Mutational analysis of a nanobody against a plant kinase domain

The target was a serine-threonine/tyrosine-protein kinase catalytic domain-containing protein from fabids, possibly represented here by a single domain. The site was a largely helical surface with both nonpolar and charged side chains.

Target sequence: MLKINAKSDVYSYGVVLLEIITRKRPVDPSFTDGQHVIQWVRGHLKSKKDPVEILDPKLQGYPDTQIQEMLQALGISLLCTSNWADDRPTMKDMMALLREI

Starting nanobody: QVQLQESGGGLVQPGGSLRLSCAASGFTYFLYAMGWFRQAPGKEREFVAASSPIGGSTNYADSVKGRFTISTDNAKNTVYLQMNSLNSGDTAVYYCAAGLVGSGRLRRVEDVDYWGQGTQVTVSS

In silico complex, binder last:
């Protein structure tokens, strides 16, 4: 079938976007207990840590506007990887959100 | 340090209107849905309305649809709740709430990461 579940496609894209943003693999050796990058990101934010620490370390010293763009992309990736499939955007909506960055 | 500060509560007659405000500081607003819960005397805290920071989608409890409107001013990191056609069933303490996007819909108390102190709304017959 050409497309079994559009929400699964957007979830997979969200994981790729997280990899780009964080420079971490989905199950990165630096993560404890074999956790997934989604769990790692959510754990950091739930621990009230600065979200900038999640971003690629090479972004240190970048202008605030570029940091804000990366944090917007992080928010989109978290939405795409929502625990509930119905809360995830469609691929079309996700692409529209990314273009507005 | 994250802070949510509500204002705009008060006493109003049935059929009247109020506008609640919640100013947020100390966090990156793109990562948090914001919304309102309320707690009437002797009842559990219940969801009222939420707004997504991405895409601008809104969600309302059935009991307030068509009467309440949630909106945001991103420049001020402020969320508003316009409450119209108020009745005695709307009497409650209203709490501003914030929850991380994607872990829940900000519809349940468990989805909330940060609470405000609350503002009283009283609809007097």
């Amino acid at each position: 079938m050409l497309k079994i579940n559009a929400k699964s496609d957007v979830y997979s894209y969200g994981v790729v976007l997280l990899e780009i943003i964080t420079r971490k693999r989905p199950v990165d050796p630096s993560f404890t207990d074999g956790q997934h990058v989604i769990q790692w990101v959510r754990g950091h934010l739930k621990s009230k840590k600065d979200p900038v620490e999640i971003l690629d370390p090479k972004l240190q010293g970048y202008p605030d506007t570029q940091i804000q763009e990366m944090l917007q992309a992080l928010g989109i990736s978290l939405l795409c990887t929502s625990n509930w499939a119905d809360d995830r955007p469609t691929m079309k909506d996700m692409m529209a959100l990314l273009r507005e960055i | 340090q994250v802070q949510l500060q509500e204002s705009g509560g008060g006493l109003v007659q049935p059929g009247g209107s109020l506008r609640l405000s919640c100013a947020a500081s100390g966090f990156t607003y793109f990562l948090y849905a914001m919304g309102w819960f309320r707690q009437a005397p002797g009842k559990e805290r219940e969801f009222v309305a939420a707004s997504s920071p991405i895409g601008g989608s809104t969600n309302y409890a059935d009991s307030v649809k068509g009467r309440f409107t949630i909106s945001t001013d991103n420049a001020k990191n402020t969320v508003y709740l316009q409450m119209n056609s108020l009745n005695s069933g709307d009497t409650a303490v209203y709490y501003c709430a914030a929850g991380l996007v994607g872990s829940g819909r900000l519809r349940r108390v468990e989805d909330v990461d940060y609470w405000g102190q609350g503002t009283q709304v009283t609809v007097s017959s």

Residues were numbered sequentially along each chain, without an antibody numbering scheme. All structures and outcomes reflected a computational prediction of the interface, and none was measured. Each variant was made from, and compared with, the best design so far, called the parent.

Variant 1 combined Y32I and S103E. Binder Tyr32 in CDR1 had grazed target Leu45, and the Ser103 backbone in CDR3 had hydrogen-bonded to target Asn83. The pair was expected to hurt. Glu103 kept that bond and added a salt bridge to target Lys46, but Ile32 made no lasting contact and binder Gly102 lost its bond to target Arg42. Neither mutation could be blamed alone.

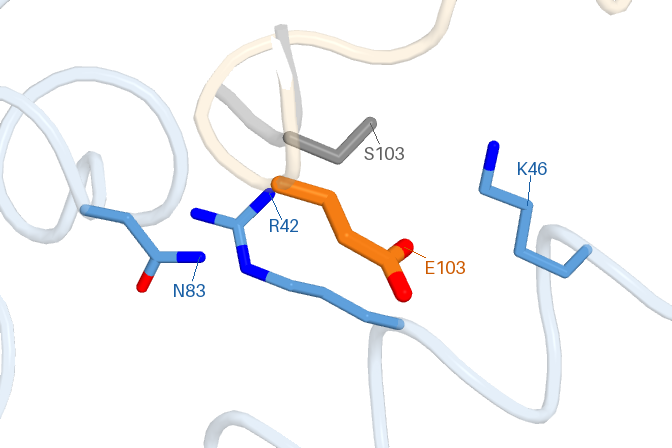
S103E beside target Arg42, Lys46 and Asn83, with the old side chain gray, the new one orange and target residues blue. Dashes in these pictures mark polar contacts in a single prediction; only those that persist from model to model count as bonds in the text.

Variant 2 carried Y32H, S103I and Y114F, revisiting those positions along with CDR3 Tyr114, which had rested against target Lys48. It scored about level with the parent. Ile103 reached target Arg42 and Lys46, while binder Leu100 lost Arg42. Phe114 retained the Lys48 contact, suggesting that the hydroxyl was dispensable.

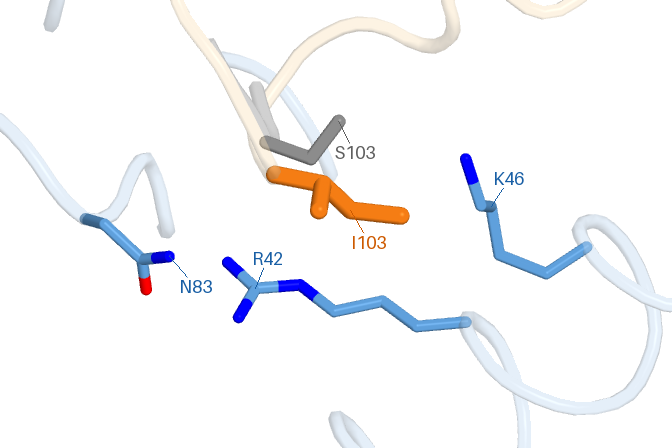
S103I with target Arg42, Lys46 and Asn83.

In variant 3, L100M, V101R and S103R altered CDR3. Leu100 had contacted target Arg42, Leu45 and Lys46, Val101 target Arg42 and Leu78, and Ser103 target Asn83. The result was far inferior by the score, and the nanobody could not be placed reliably. Two new arginines near target Arg42 and Lys46 may have caused repulsion.

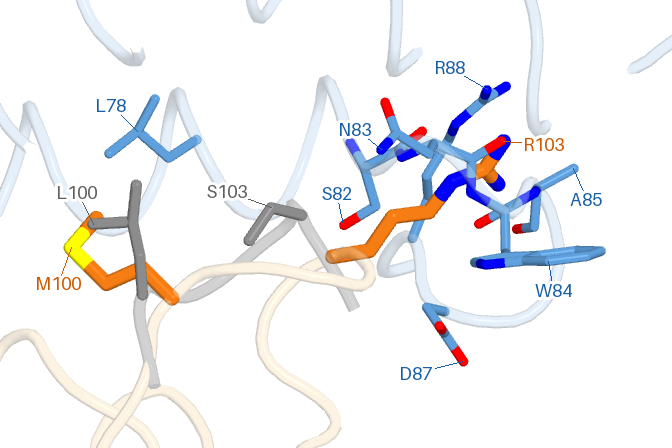
L100M and S103R laid onto the parent's pose, near target Leu78, Ser82, Asn83 and Asp87.

Variant 4 paired S103A with Y114Q, at residues that had met target Asn83 and Lys48, respectively. It was expected to make little difference. Ala103 preserved the backbone bond, which needed no serine hydroxyl, and Gln114 only brushed Lys48, implying that this contact mattered little.

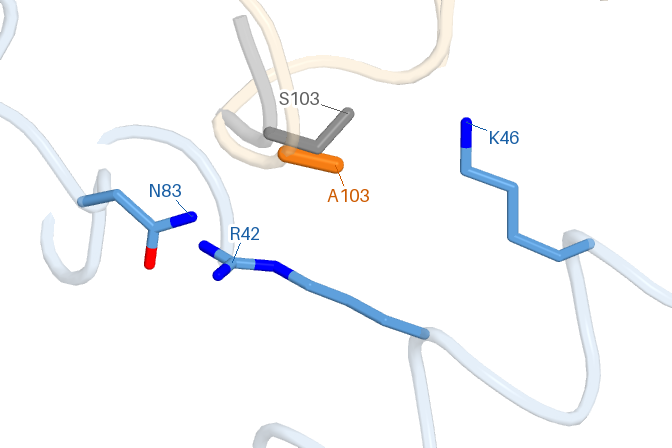
S103A with target Arg42, Lys46 and Asn83.

Variant 5 introduced T28I, Y32Q and S103K. Thr28 in CDR1 had lain against target Leu71, Tyr32 near target Leu45, and Ser103 by target Asn83. These mutations were expected to hurt greatly. No dependable pose emerged, although lysine at 103, like arginine, would plausibly have faced like charges.

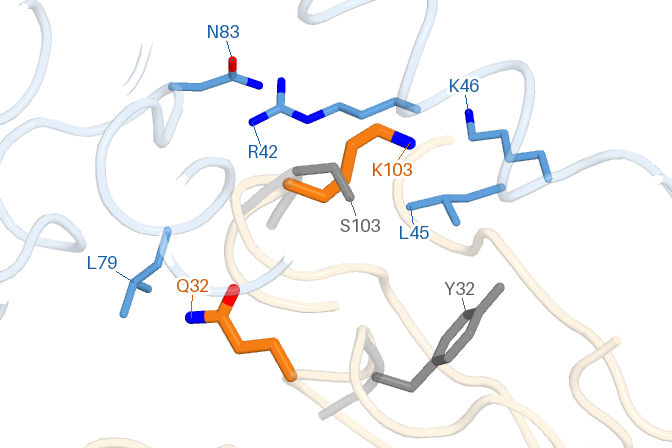
S103K and Y32Q with target Arg42, Leu45, Lys46, Leu79 and Asn83.

Variant 6 comprised Y32L, G102Y and Y114R. The tyrosines had adjoined target Leu45 and Lys48, while the Gly102 backbone had bonded to target Arg42 and Asn83. By the score it was greatly inferior. Its placement was uncertain; one possibility was that a bulky ring could not fit where the loop backbone approached the target.

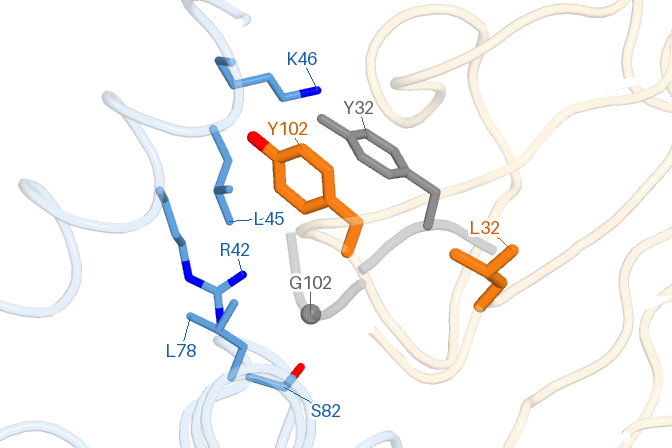
G102Y and Y32L with target Arg42, Leu45, Lys46, Leu78 and Ser82.

L100P, S103I and Y114S made up variant 7, replacing residues that had together touched target Arg42, Leu45, Lys46, Lys48 and Asn83. The score was essentially unchanged. Pro100 kept Leu45 and Lys46, and Ser114 scarcely reached Lys48. Ile103 covered Arg42 and Lys46, perhaps compensating for the smaller residue at 100.

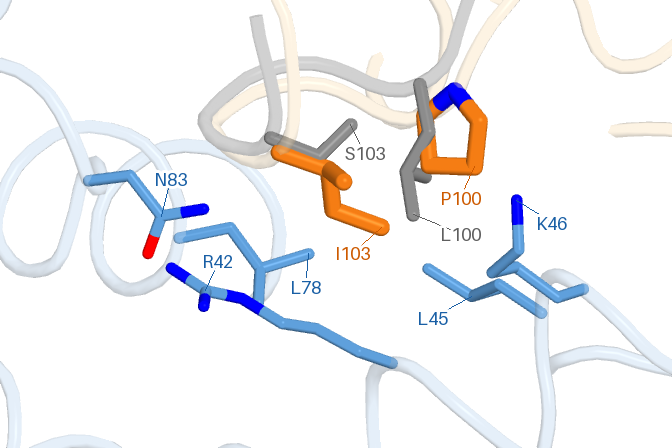
S103I and L100P with target Arg42, Leu45, Lys46, Leu78 and Asn83.

Variant 8 joined G102A to D113W in CDR3. Gly102 had bonded to target Arg42 and Asn83, and Asp113 had formed a salt bridge with target Lys46. The combination was expected to hurt severely and gave no reliable pose. Crowding at 102, loss of the charge pair, or both could have been responsible.

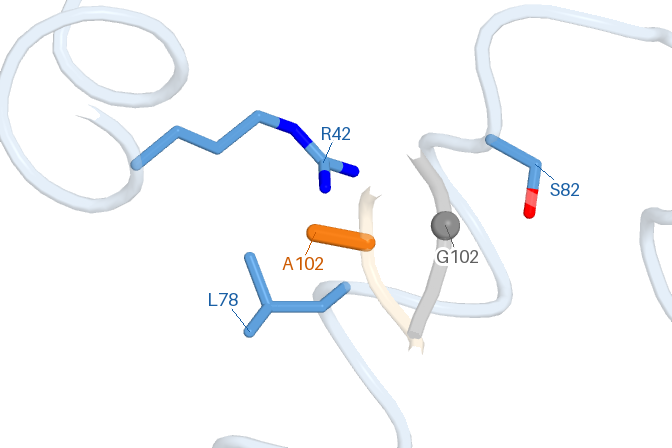
G102A laid onto the parent's pose, near target Arg42, Leu78 and Ser82.

Variant 9 altered CDR2 with P53V and I54V. Pro53 had made no consistent contact, whereas Ile54 had touched target Gly75, Ile76, Leu79 and Leu97. It was superior by the score and became the parent. Val53 stayed off the target, Val54 kept only Gly75 and Ile76, and binder Gly102 lost its bond to target Arg42, so the contacts did not explain the gain.

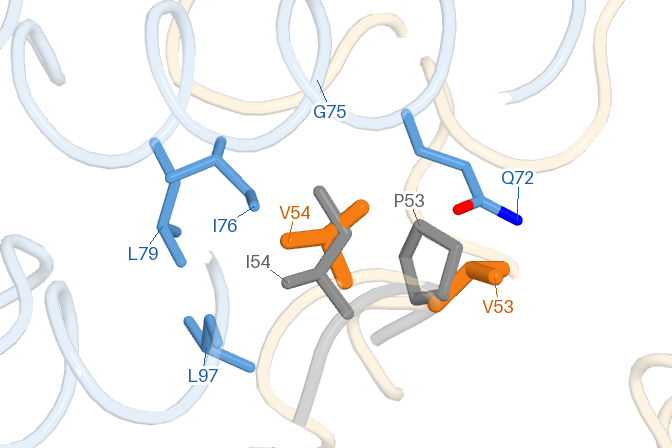
I54V and P53V with target Gln72, Gly75, Ile76, Leu79 and Leu97.

In variant 10, T28F and Y32V replaced the CDR1 neighbors of target Leu71 and Leu45. This design was far inferior by the score. The pose moved, leaving Phe28 without a steady partner and Val32 against target Leu79, while binder Phe30 lost target Gln72 and binder Leu31 lost target Leu45 and Pro51. The altered side-chain sizes may have unseated the loop.

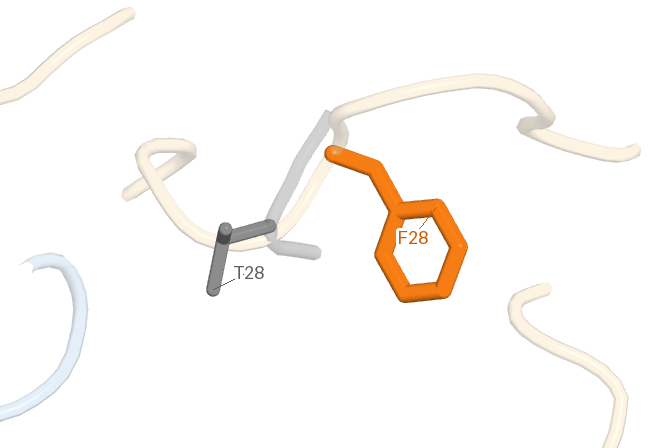
T28F, with the parent laid onto the new pose and no target residue close enough to draw.

Variant 11 contained F30R, S103L and Y114I, where the old residues had met target Gln72, Asn83 and Lys48, respectively. It was expected neither to help nor to hurt. Arg30 hydrogen-bonded to target Gln68 and Gln72, and Leu103 lay against target Arg42 and Lys46. Losses may have offset these gains, since Ile114 disengaged and binder Leu100 and Val101 lost contacts with Arg42.

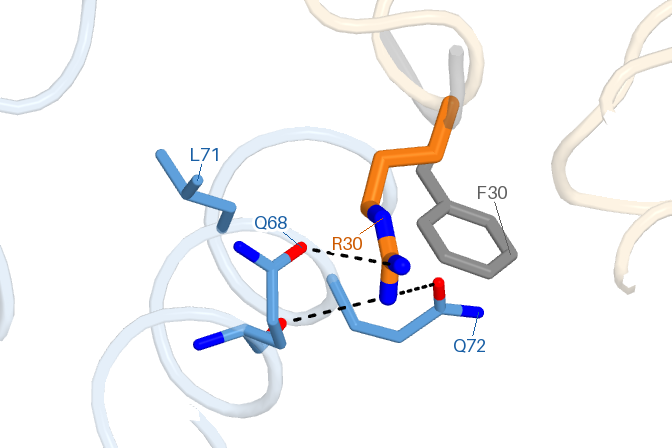
F30R with target Gln68, Leu71 and Gln72.

Variant 12 placed S52I and G55T in CDR2. Ser52 had lacked a stable contact, and Gly55 had skimmed target Leu79 and Leu97. The score stayed about the same. Ile52 settled against Leu79 and Thr55 against Leu97, but binder Val54 lost target Gly75, possibly cancelling the added nonpolar packing.

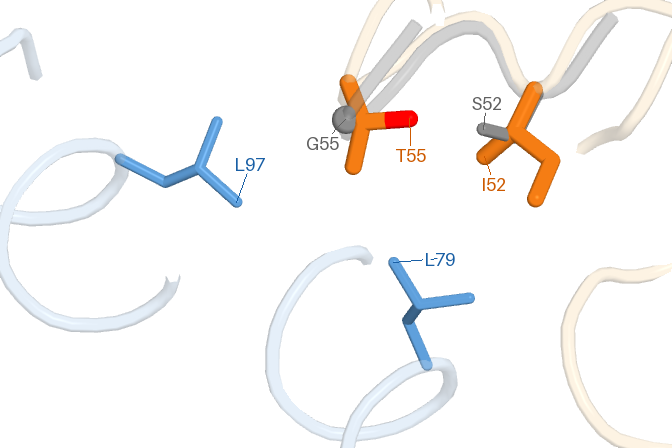
G55T and S52I with target Leu79 and Leu97.

Variant 13 combined V54W and R105S. Val54 had touched target Gly75 and Ile76, while CDR3 Arg105 had leaned on target Trp84 and formed a salt bridge with target Asp87. The predicted effect was neutral. Trp54 additionally covered target Gln72, Leu79 and Leu97, and Ser105 hydrogen-bonded to Asp87. Broader packing may have balanced the lost charge pair.

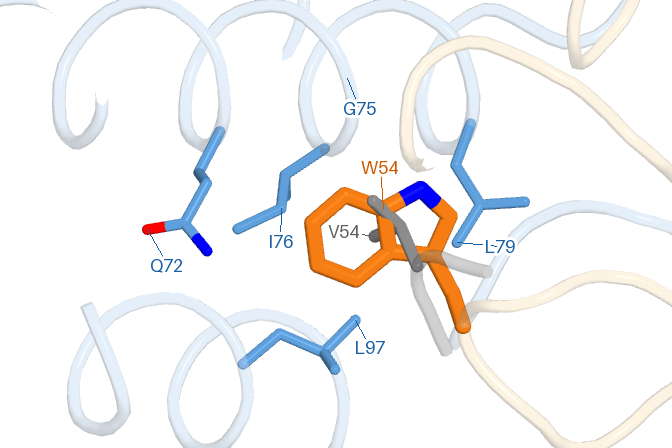
V54W with target Gln72, Gly75, Ile76, Leu79 and Leu97.

Variant 14 carried L100F and R105F. Leu100 had spanned target Arg42, Leu45 and Lys46, and Arg105 had engaged target Trp84 and Asp87. The pair was expected to hurt. Phe100 retained only Leu45, and Phe105 touched target Leu79 and Asp87, with binder Arg107 taking over the salt bridge. The rigid rings probably suited these partly charged surfaces less well.

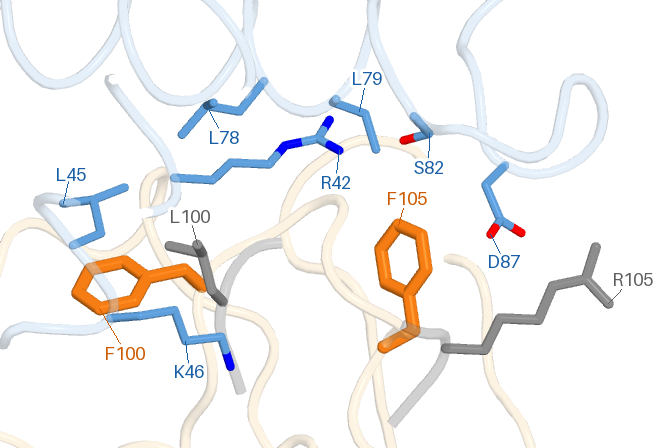
L100F and R105F with target Arg42, Leu45, Lys46, Leu79 and Asp87.

In variant 15, A33T in CDR1 accompanied S52I; neither old residue had steadily touched the target. The design was superior by the score, and both mutations were carried forward. Ile52 and binder Val101 both gained contact with target Leu79, a plausible hydrophobic benefit. However, S52I had brought no gain alongside G55T, so Thr33, although out of contact, may have contributed indirectly.

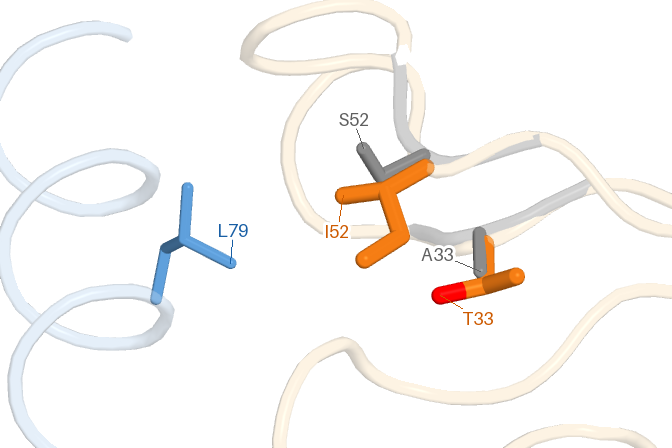
S52I and A33T with target Leu79.

Variant 16 brought together Y29L, G55T and S103E. Tyr29 in CDR1 had held no steady contact, Gly55 had grazed target Leu97, and Ser103 in this parent had bonded to target Arg42 and Asn83. The set was expected to help and was retained. Leu29 stayed clear of the target, Thr55 pressed against Leu97, and Glu103 formed salt bridges with target Arg42 and Lys46. Pairing with both basic residues, rather than Lys46 alone as in variant 1, may have helped, as may keeping Tyr32, but no mutation was tested alone.

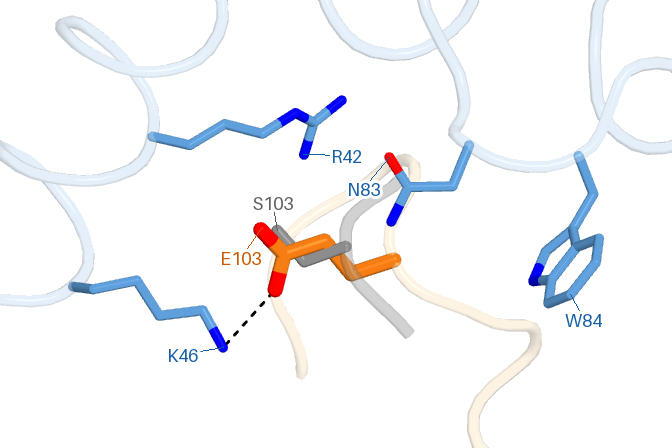
S103E with target Arg42, Lys46, Asn83 and Trp84.

Variant 16 was the best design overall, carrying Y29L, A33T, S52I, P53V, I54V, G55T and S103E. It was far superior to the start by the score, with a confidently predicted interface.

Final nanobody: QVQLQESGGGLVQPGGSLRLSCAASGFTLFLYTMGWFRQAPGKEREFVAASIVVTGSTNYADSVKGRFTISTDNAKNTVYLQMNSLNSGDTAVYYCAAGLVGEGRLRRVEDVDYWGQGTQVTVSS

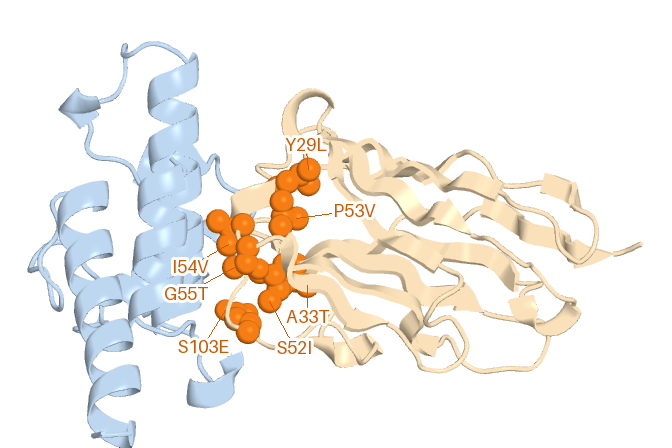
The final complex, with the target pale blue, the binder pale orange and side chains that differ from the start as orange spheres.

Overall, the predictions favored nonpolar packing combined with complementary charges. Binder Leu31 and Leu100 covered target Leu45, Val101 met target Leu78 and Leu79, and the compact Thr28, Val54 and Thr55 lay against target Leu71, Ile76 and Leu97, respectively. Acidic side chains at binder 103 and 113 matched the target's Arg42 and Lys46 patch, binder Arg105 matched target Asp87, and glycine at binder 102 allowed a close backbone bond to target Asn83. Binder positions 30 and 114 appeared more permissive. Although every mutation was tested in combination, the predictions argued against positive charge at binder 101 or 103, phenylalanine at 28 or 100, nonaromatic replacements for Tyr32, and giving up Gly102 or Asp113.